# Editing a nanobody against a Streptomyces tetratricopeptide repeat protein

The target is a tetratricopeptide repeat protein from Streptomyces.

Target sequence: MPHYVQVLGPDHPDTLSTRHSLGRWRGEAGDAQGAAETLAELVPHFLRVLGPDHPDTLSTRRNHARWRGEAGDAQGAA

Starting nanobody, numbered sequentially along the chain: EVQLLESGGGLVQAGDSLRLSCAASGRSVRILVTGWFRQAPGKEREFVAAISGDGGTTYYADSVKGRFTISRDNAKNTVYLQMNSLKPEDTAIYYCAADAYRLDPSDSESPFTMYWGQGTQVTVSS

In silico complex, binder last:
Amino acid sequence: MPHYVQVLGPDHPDTLSTRHSLGRWRGEAGDAQGAAETLAELVPHFLRVLGPDHPDTLSTRRNHARWRGEAGDAQGAA
Amino acid sequence: EVQLLESGGGLVQAGDSLRLSCAASGRSVRILVTGWFRQAPGKEREFVAAISGDGGTTYYADSVKGRFTISRDNAKNTVYLQMNSLKPEDTAIYYCAADAYRLDPSDSESPFTMYWGQGTQVTVSS
């Protein structure tokens, strides 16, 4: 890719992987709710671009569940 | 495989500044986020700061906001943690950590593998 004009689209796999990592680190920084929301928003993009069985999609769903649990998911609690 | 090497730790007095470095080397991977964690004696490891690979996004723990600055030099593949106004409670082993993503599509490694450095000691005397 050229060094300045190349805009990776919002659904490019490199863009999605970067956003996933930033969402996870947002949770490491103490914002579990923000991390869960970011990852939840990303899951449909991973499903559409890479499919349900792709390792990146599975990892994104797993980390979404982790941070939702860390946030004390009141909607999922019994 | 990515290797992370921390440097710049030491013994300083309260109010002093210190700059930590984390140099990344190894196989062809794309570094997505690099960050710092710290662990004081008898305490759990805690998040300190993180920076995205393009430098556009940073995160800081509340305890260090305004005092610590994370930055990166992509030409040197190095991330820095500038620590100003150090306090005795900043005393800890500081660990560099990074997420990396594979550049080779034939690589079967996990796309979100976390790599850790060996740690560098920072001691702040009162």

All structures here are predicted, and every binding outcome is computed from them rather than measured.

## Trial 1

In the binder's CDR3, Asp99 hydrogen-bonds to target Ser21, forms a salt bridge with Arg24 and packs against Trp25, while Asp104 has no stable contact. What do D99E and D104Y do?

Predicted binding is essentially unchanged, so the starting design remains the current lead. Glu99 keeps the charge and contacts of aspartate and adds a hydrogen bond to Trp25. Tyr104 finds no partner.

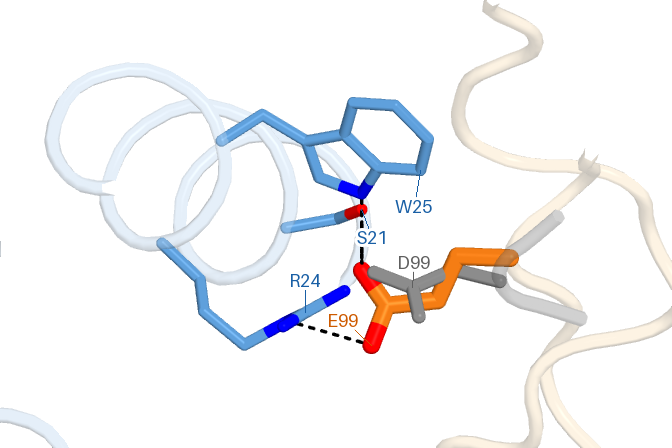
D99E beside target Ser21, Arg24 and Trp25, with the old side chain gray, the new one orange and target residues blue. In every panel, a dashed line is a polar contact in that particular model; the text goes by what most predictions agree on, which may be fewer bonds.

## Trial 2

Binder Tyr101, in CDR3, rests against target Ser17 and Asp56 and hydrogen-bonds to the latter. What happens when D99E is paired with Y101L?

Predicted binding is reduced. Glu99 behaves as before, but Leu101 makes no lasting contact, and binder Pro111 leaves target Pro55. Since D99E was tolerated in trial 1, the likely cause is leucine, which lacks tyrosine's reach and hydroxyl.

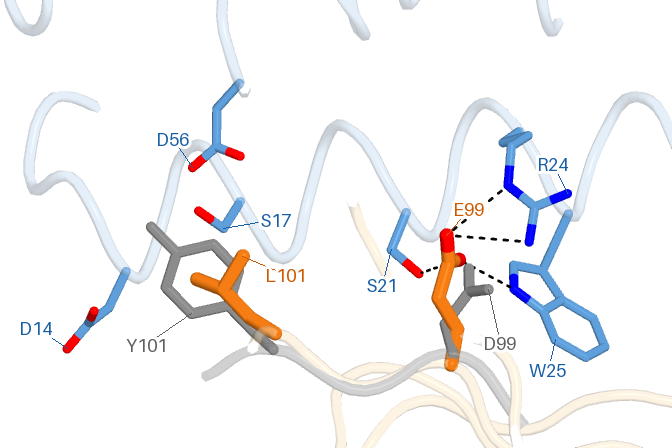
D99E and Y101L with target Ser17, Ser21, Arg24, Trp25 and Asp56.

## Trial 3

Binder Leu32 (CDR1) lies against target Ser17 and Ser21. Binder Tyr59 (CDR2) hydrogen-bonds to the backbone of target Leu22 and packs against Trp25 and Arg26. How do L32E and Y59R fare?

The variant scores far below the current lead. Its position on the target is too uncertain to read contacts from. Both edits put charges at packing sites, and Arg59 might be repelled by target Arg26, but their effects cannot be separated.

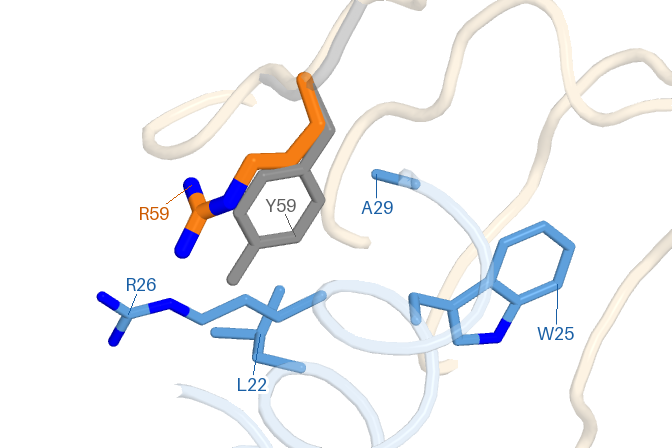
Y59R laid onto the earlier design's pose, near target Leu22, Trp25, Arg26 and Ala29.

## Trial 4

Binder Val33 (CDR1) touches target Ser21, Leu22 and Trp25, and binder Pro111 (CDR3) touches Pro55 and Asp56. What follows from V33I and P111S?

Predicted binding is improved, and both edits enter the current lead. Ile33 touches only Trp25. Ser111 hydrogen-bonds to Asp56 through both backbone and side chain, while binder Ser110 now bonds to Asp56 and rests on Pro55. Binder Tyr101 gives up its packing on Asp56, and Phe112 its packing on Ser59. Proline has neither a backbone NH nor a hydroxyl, so serine's ability to donate hydrogen bonds plausibly explains the gain.

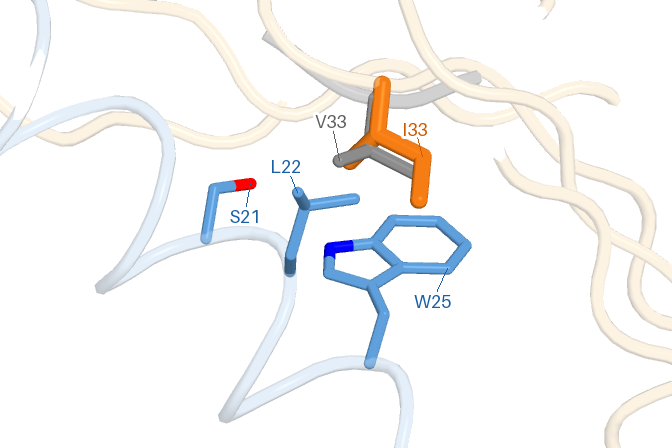
V33I with target Ser21, Leu22 and Trp25.

## Trial 5

In the current lead, binder Arg30 (CDR1) packs and forms a salt bridge with target Asp14, and hydrogen-bonds to Ser17 and Thr18. Binder Asp54 (CDR2) only grazes target His3 and Tyr4. What is the effect of R30K and D54Q?

The variant is far inferior by the score. Lys30 keeps just the salt bridge, and Gln54 has no stable contact. Binder Tyr59 loses its hydrogen bond and its hold on Trp25, packing on Leu22 instead. Lysine probably cannot match the spread of hydrogen bonds from arginine's guanidinium group, though the CDR2 disturbance may also matter.

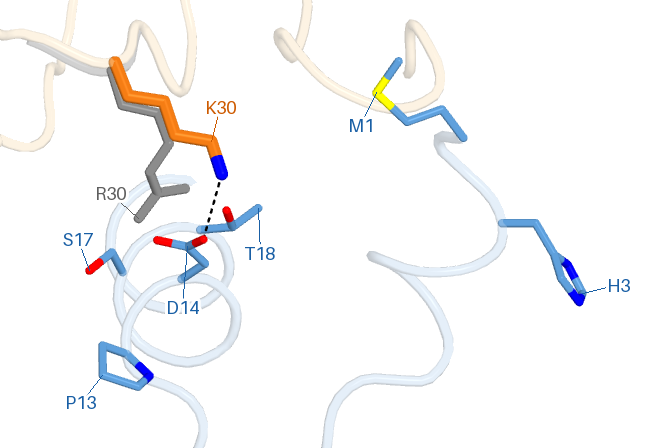
R30K with target Pro13, Asp14, Ser17 and Thr18.

## Trial 6

Binder Arg30 engages target Asp14, Ser17 and Thr18, and binder Tyr59 spans Leu22, Trp25, Arg26 and Ala29. What if both become lysine, through R30K and Y59K?

Predicted binding is greatly reduced. Lys30 abandons arginine's partners for target Tyr4, and Lys59 holds nothing steadily. A flexible, charged chain seems a poor substitute for a flat ring beside Trp25, but either edit could be costly.

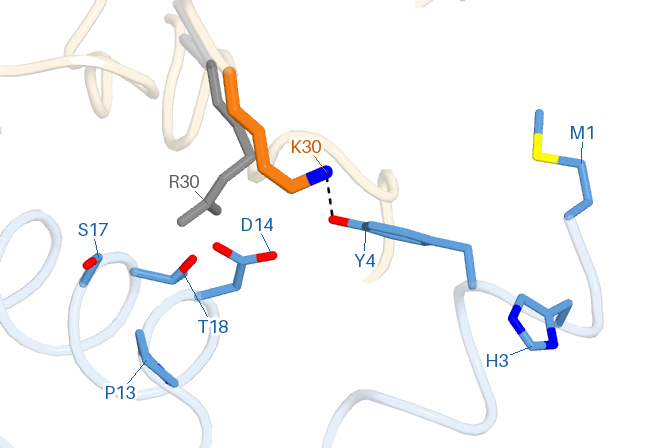
R30K with target Tyr4, Asp14, Ser17 and Thr18.

## Trial 7

Binder Leu32 packs against target Ser17 and Ser21, while binder Ser110 (CDR3) touches Pro55 and hydrogen-bonds to Asp56. How does the design respond to L32N and S110M?

It scores below the current lead. Asn32 hydrogen-bonds to target Ser17, Thr18 and Ser21, but binder Arg30 loses its bonds to Ser17 and Thr18. Met110 has no stable contact, and binder Ser111 loses its backbone bond to Asp56. Asparagine may merely take over arginine's partners, while methionine offers Asp56 no hydroxyl.

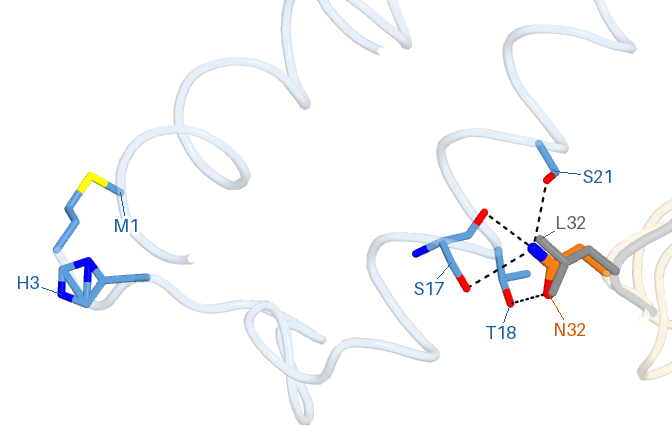
L32N with target Ser17, Thr18 and Ser21.

## Trial 8

Binder Val29 and Ile31 flank Arg30 in CDR1, and neither holds the target steadily. What comes of enlarging them with V29L and I31F?

The result is far inferior by the score. Leu29 still has no partner, Phe31 reaches target Tyr4, and the binder shifts on the target. Despite new packing by binder Ile33 and Met114, Arg30 loses Asp14 and its bond to Ser17. The added bulk probably pulls this loop out of register.

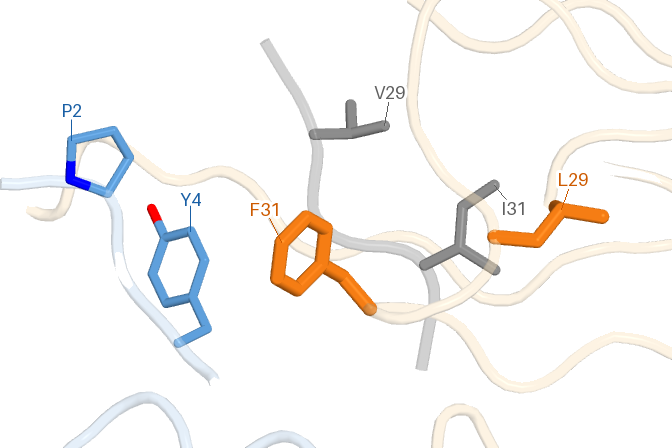
I31F and V29L near target Pro2 and Tyr4, with the old binder laid onto the new pose.

## Trial 9

Binder Leu32 sits on target Ser17 and Ser21, and binder Gly53 (CDR2) has no lasting contact. Where do L32I and G53M leave the design?

Predicted binding is about unchanged, and neither edit is kept. Ile32 preserves leucine's packing and adds Thr18, as suits a similar hydrophobic side chain. Met53 finds no partner. Binder Ser110 slips off Pro55 and Ser111 loses its side-chain bond to Asp56, so those contacts may be dispensable.

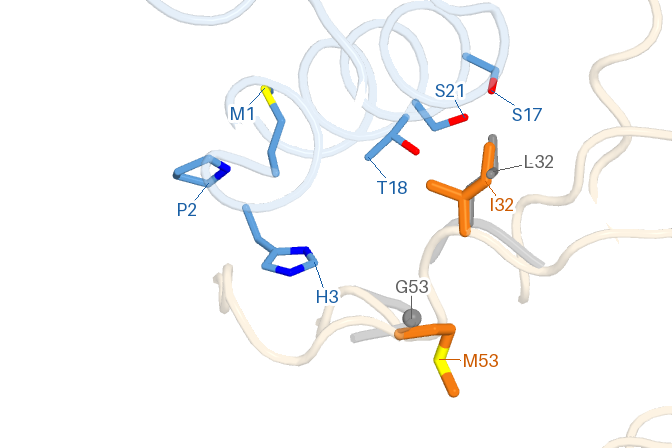
L32I and G53M with target Ser17, Thr18 and Ser21.

## Trial 10

Binder Asp99 bonds to target Ser21 and Trp25 and pairs with Arg24, while binder Ser111 bonds to Asp56. What do D99Q and S111A change?

Predicted binding is reduced. Gln99 retains the hydrogen bonds and Trp25 packing but, being neutral, loses the salt bridge. Ala111 keeps only the backbone bond to Asp56. Because trial 9 tolerated losing Ser111's side-chain bond, the missing charge is the likelier cause.

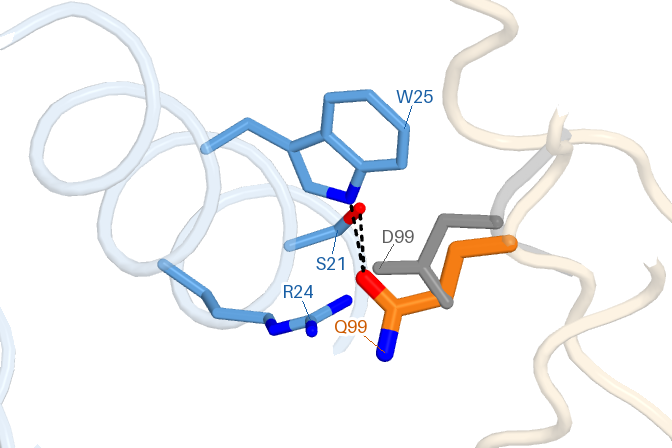
D99Q with target Ser21, Arg24 and Trp25.

## Trial 11

Binder Arg30 holds target Asp14, Ser17 and Thr18, whereas binder Glu109 (CDR3) only brushes Pro55. How does R30K fare alongside E109M?

This variant scores below the current lead. Lys30 turns to target Tyr4, packing and hydrogen-bonding there, and Met109 has no stable contact. Every lysine variant at position 30 has dropped the bonds to Ser17 and Thr18, suggesting that positive charge alone is insufficient, although each carried a second edit.

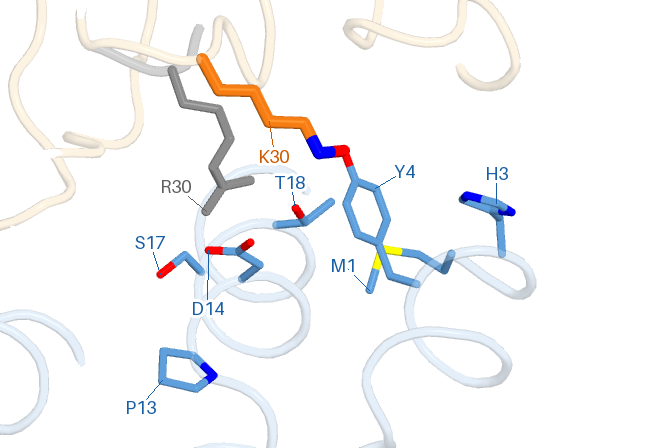
R30K with target Tyr4, Asp14, Ser17 and Thr18.

## Trial 12

In CDR2, binder Gly53 has no steady partner, while Tyr59 bonds to the backbone of target Leu22 and covers Trp25, Arg26 and Ala29. What results from G53W and Y59P?

Predicted binding is sharply reduced. Trp53 packs on target Tyr4 and Thr18 and bonds to Thr18, which binder Arg30 releases. Pro59 merely grazes Ala29. Losing tyrosine's ring and hydroxyl probably outweighs the new contacts, and proline may also distort the backbone.

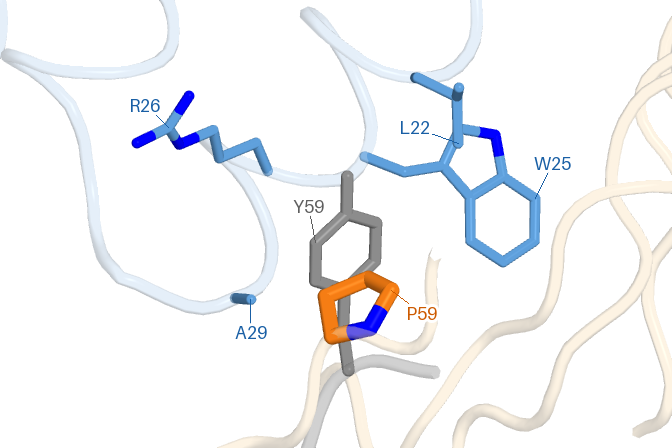
Y59P with target Leu22, Trp25, Arg26 and Ala29.

## Trial 13

Binder Asp99 engages target Ser21, Arg24 and Trp25, while binder Thr113 (CDR3) makes no stable contact. What happens with D99E and T113V?

The variant is superior by the score and becomes the current lead, carrying both edits forward. Glu99 keeps the same interactions, and Val113 has no steady contact either, so the contacts do not explain the gain. D99E brought no benefit in trial 1, which hints that valine or the changed CDR3 context matters.

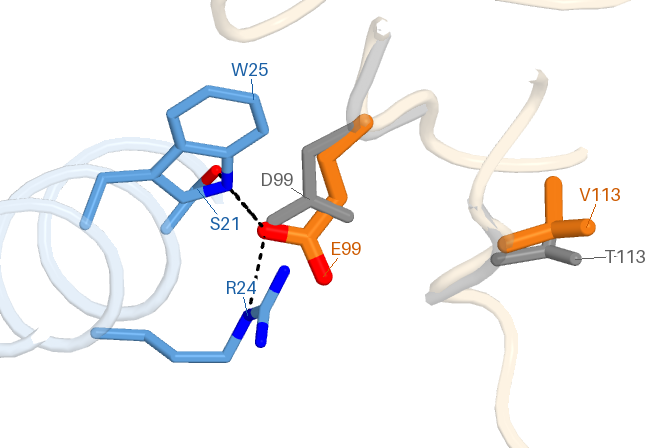
D99E and T113V with target Ser21, Arg24 and Trp25.

## Trial 14

In CDR1, binder Ser28 has no lasting contact and Ile33 packs against target Trp25. What do S28G and the reversion I33V do?

Predicted binding is effectively unchanged, and the current lead stays. Gly28 has no partner, Val33 touches Ser21 as well as Trp25, and binder Glu99 gains packing on Ser21. Either branched hydrophobic residue seems to fit, which points toward P111S as the useful edit in trial 4.

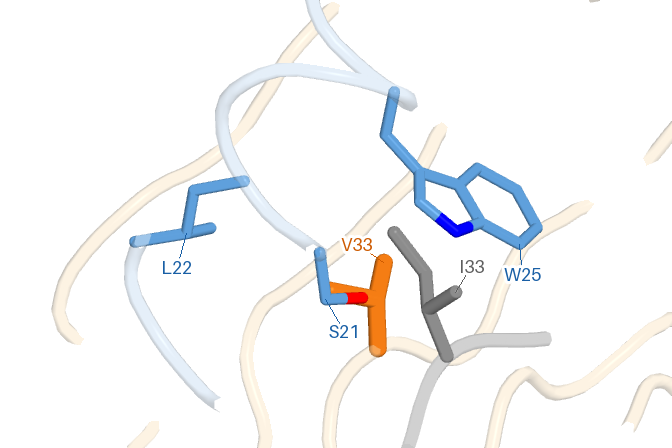
I33V with target Ser21, Leu22 and Trp25.

## Trial 15

Binder Arg30 links target Asp14, Ser17 and Thr18, and binder Ser108 (CDR3) skims Pro55. What if R30Y and S108F put aromatic rings at both sites?

The design scores far below the current lead, with no reliable placement on the target. Tyrosine cannot form the salt bridge to Asp14, a plausible cause, though the bulk of Phe108 could contribute.

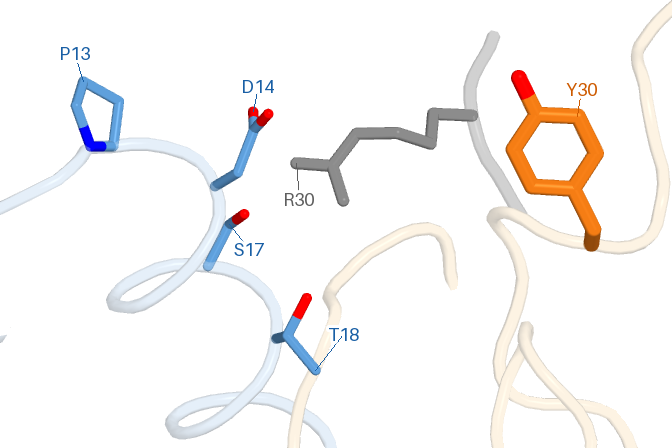
R30Y laid onto the earlier design's pose, near target Pro13, Asp14, Ser17 and Thr18.

## Trial 16

Binder Thr34 (CDR1) lightly touches target Trp25, and binder Glu109 lightly touches Pro55. What is the outcome of T34N and E109F?

The variant is inferior by the score. Both new residues remain marginal to the interface, and binder Ser110 loses its packing on Pro55. Trial 9 tolerated that loss, so the contacts offer little explanation.

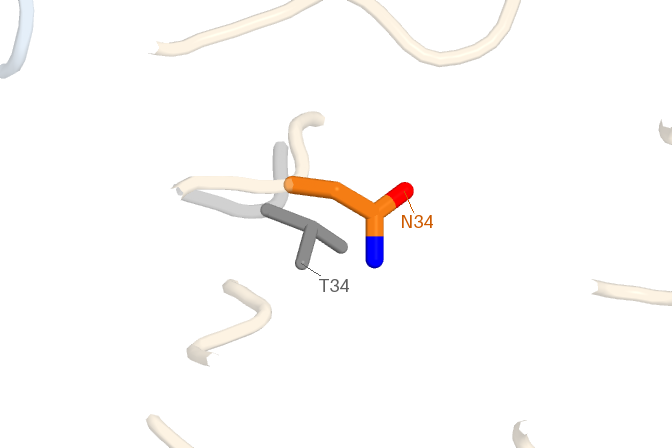
T34N, with no target residue close enough to be drawn.

## Trial 17

Binder Arg30 pairs with target Asp14 and bonds to Ser17 and Thr18, while binder Tyr101 packs on Ser17 and bonds to Asp56. How do R30F and Y101A fare?

Predicted binding is greatly reduced. Phe30 only brushes Thr18, Ala101 has no stable contact, and binder Ser110 leaves Pro55. Neither new side chain can hydrogen-bond, which probably leaves both target aspartates less well partnered.

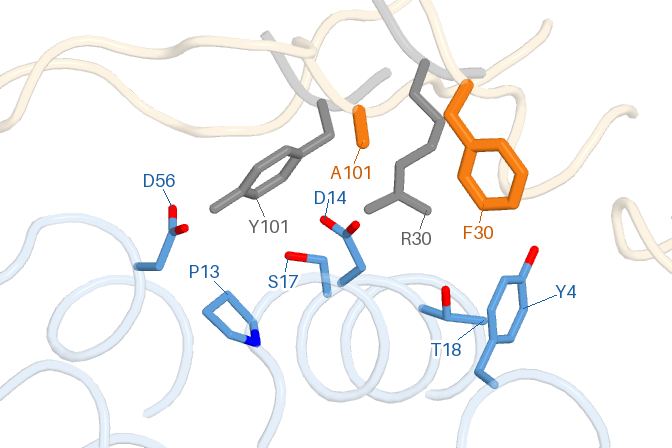
R30F and Y101A with target Asp14, Ser17, Thr18 and Asp56.

## The final design

The best design is the one from trial 13, carrying V33I, D99E, P111S and T113V. It scores far above the starting nanobody, and its interface is predicted with confidence.

Final sequence: EVQLLESGGGLVQAGDSLRLSCAASGRSVRILITGWFRQAPGKEREFVAAISGDGGTTYYADSVKGRFTISRDNAKNTVYLQMNSLKPEDTAIYYCAAEAYRLDPSDSESSFVMYWGQGTQVTVSS

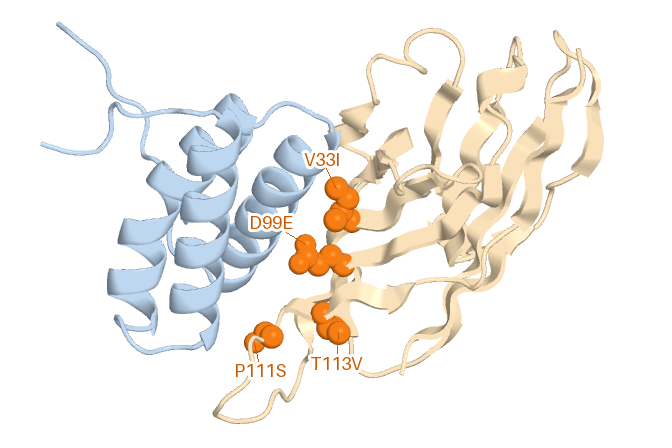
The final complex, with the target pale blue, the binder pale orange and side chains that differ from the start as orange spheres.

## What this target wants

The predictions favor a hydrophobic and aromatic cover for the target's helical Trp25, supplied by binder Ile33 (valine also serves), Phe37, Phe47, Ala50, Tyr59 and Met114. Tyr59 also bonds to the backbone of target Leu22, and every variant replacing it scores far lower.

Around that core, they favor arginine at binder position 30 for target Asp14, Ser17 and Thr18, leucine or isoleucine at 32 against Ser17 and Ser21, and an acidic residue at 99 opposite Arg24. Target Asp56 is best met by hydrogen-bond donors, namely binder Tyr101, Ser110 and the backbone of Ser111, with Phe112 packed alongside.

The predictions disfavor replacing Arg30, Tyr59 or Tyr101, neutralizing position 99, and adding bulk beside Arg30. Variants that gain contacts with target Tyr4 while disturbing those of position 30 consistently score lower. Since all edits came in pairs, these preferences are inferred from patterns across trials.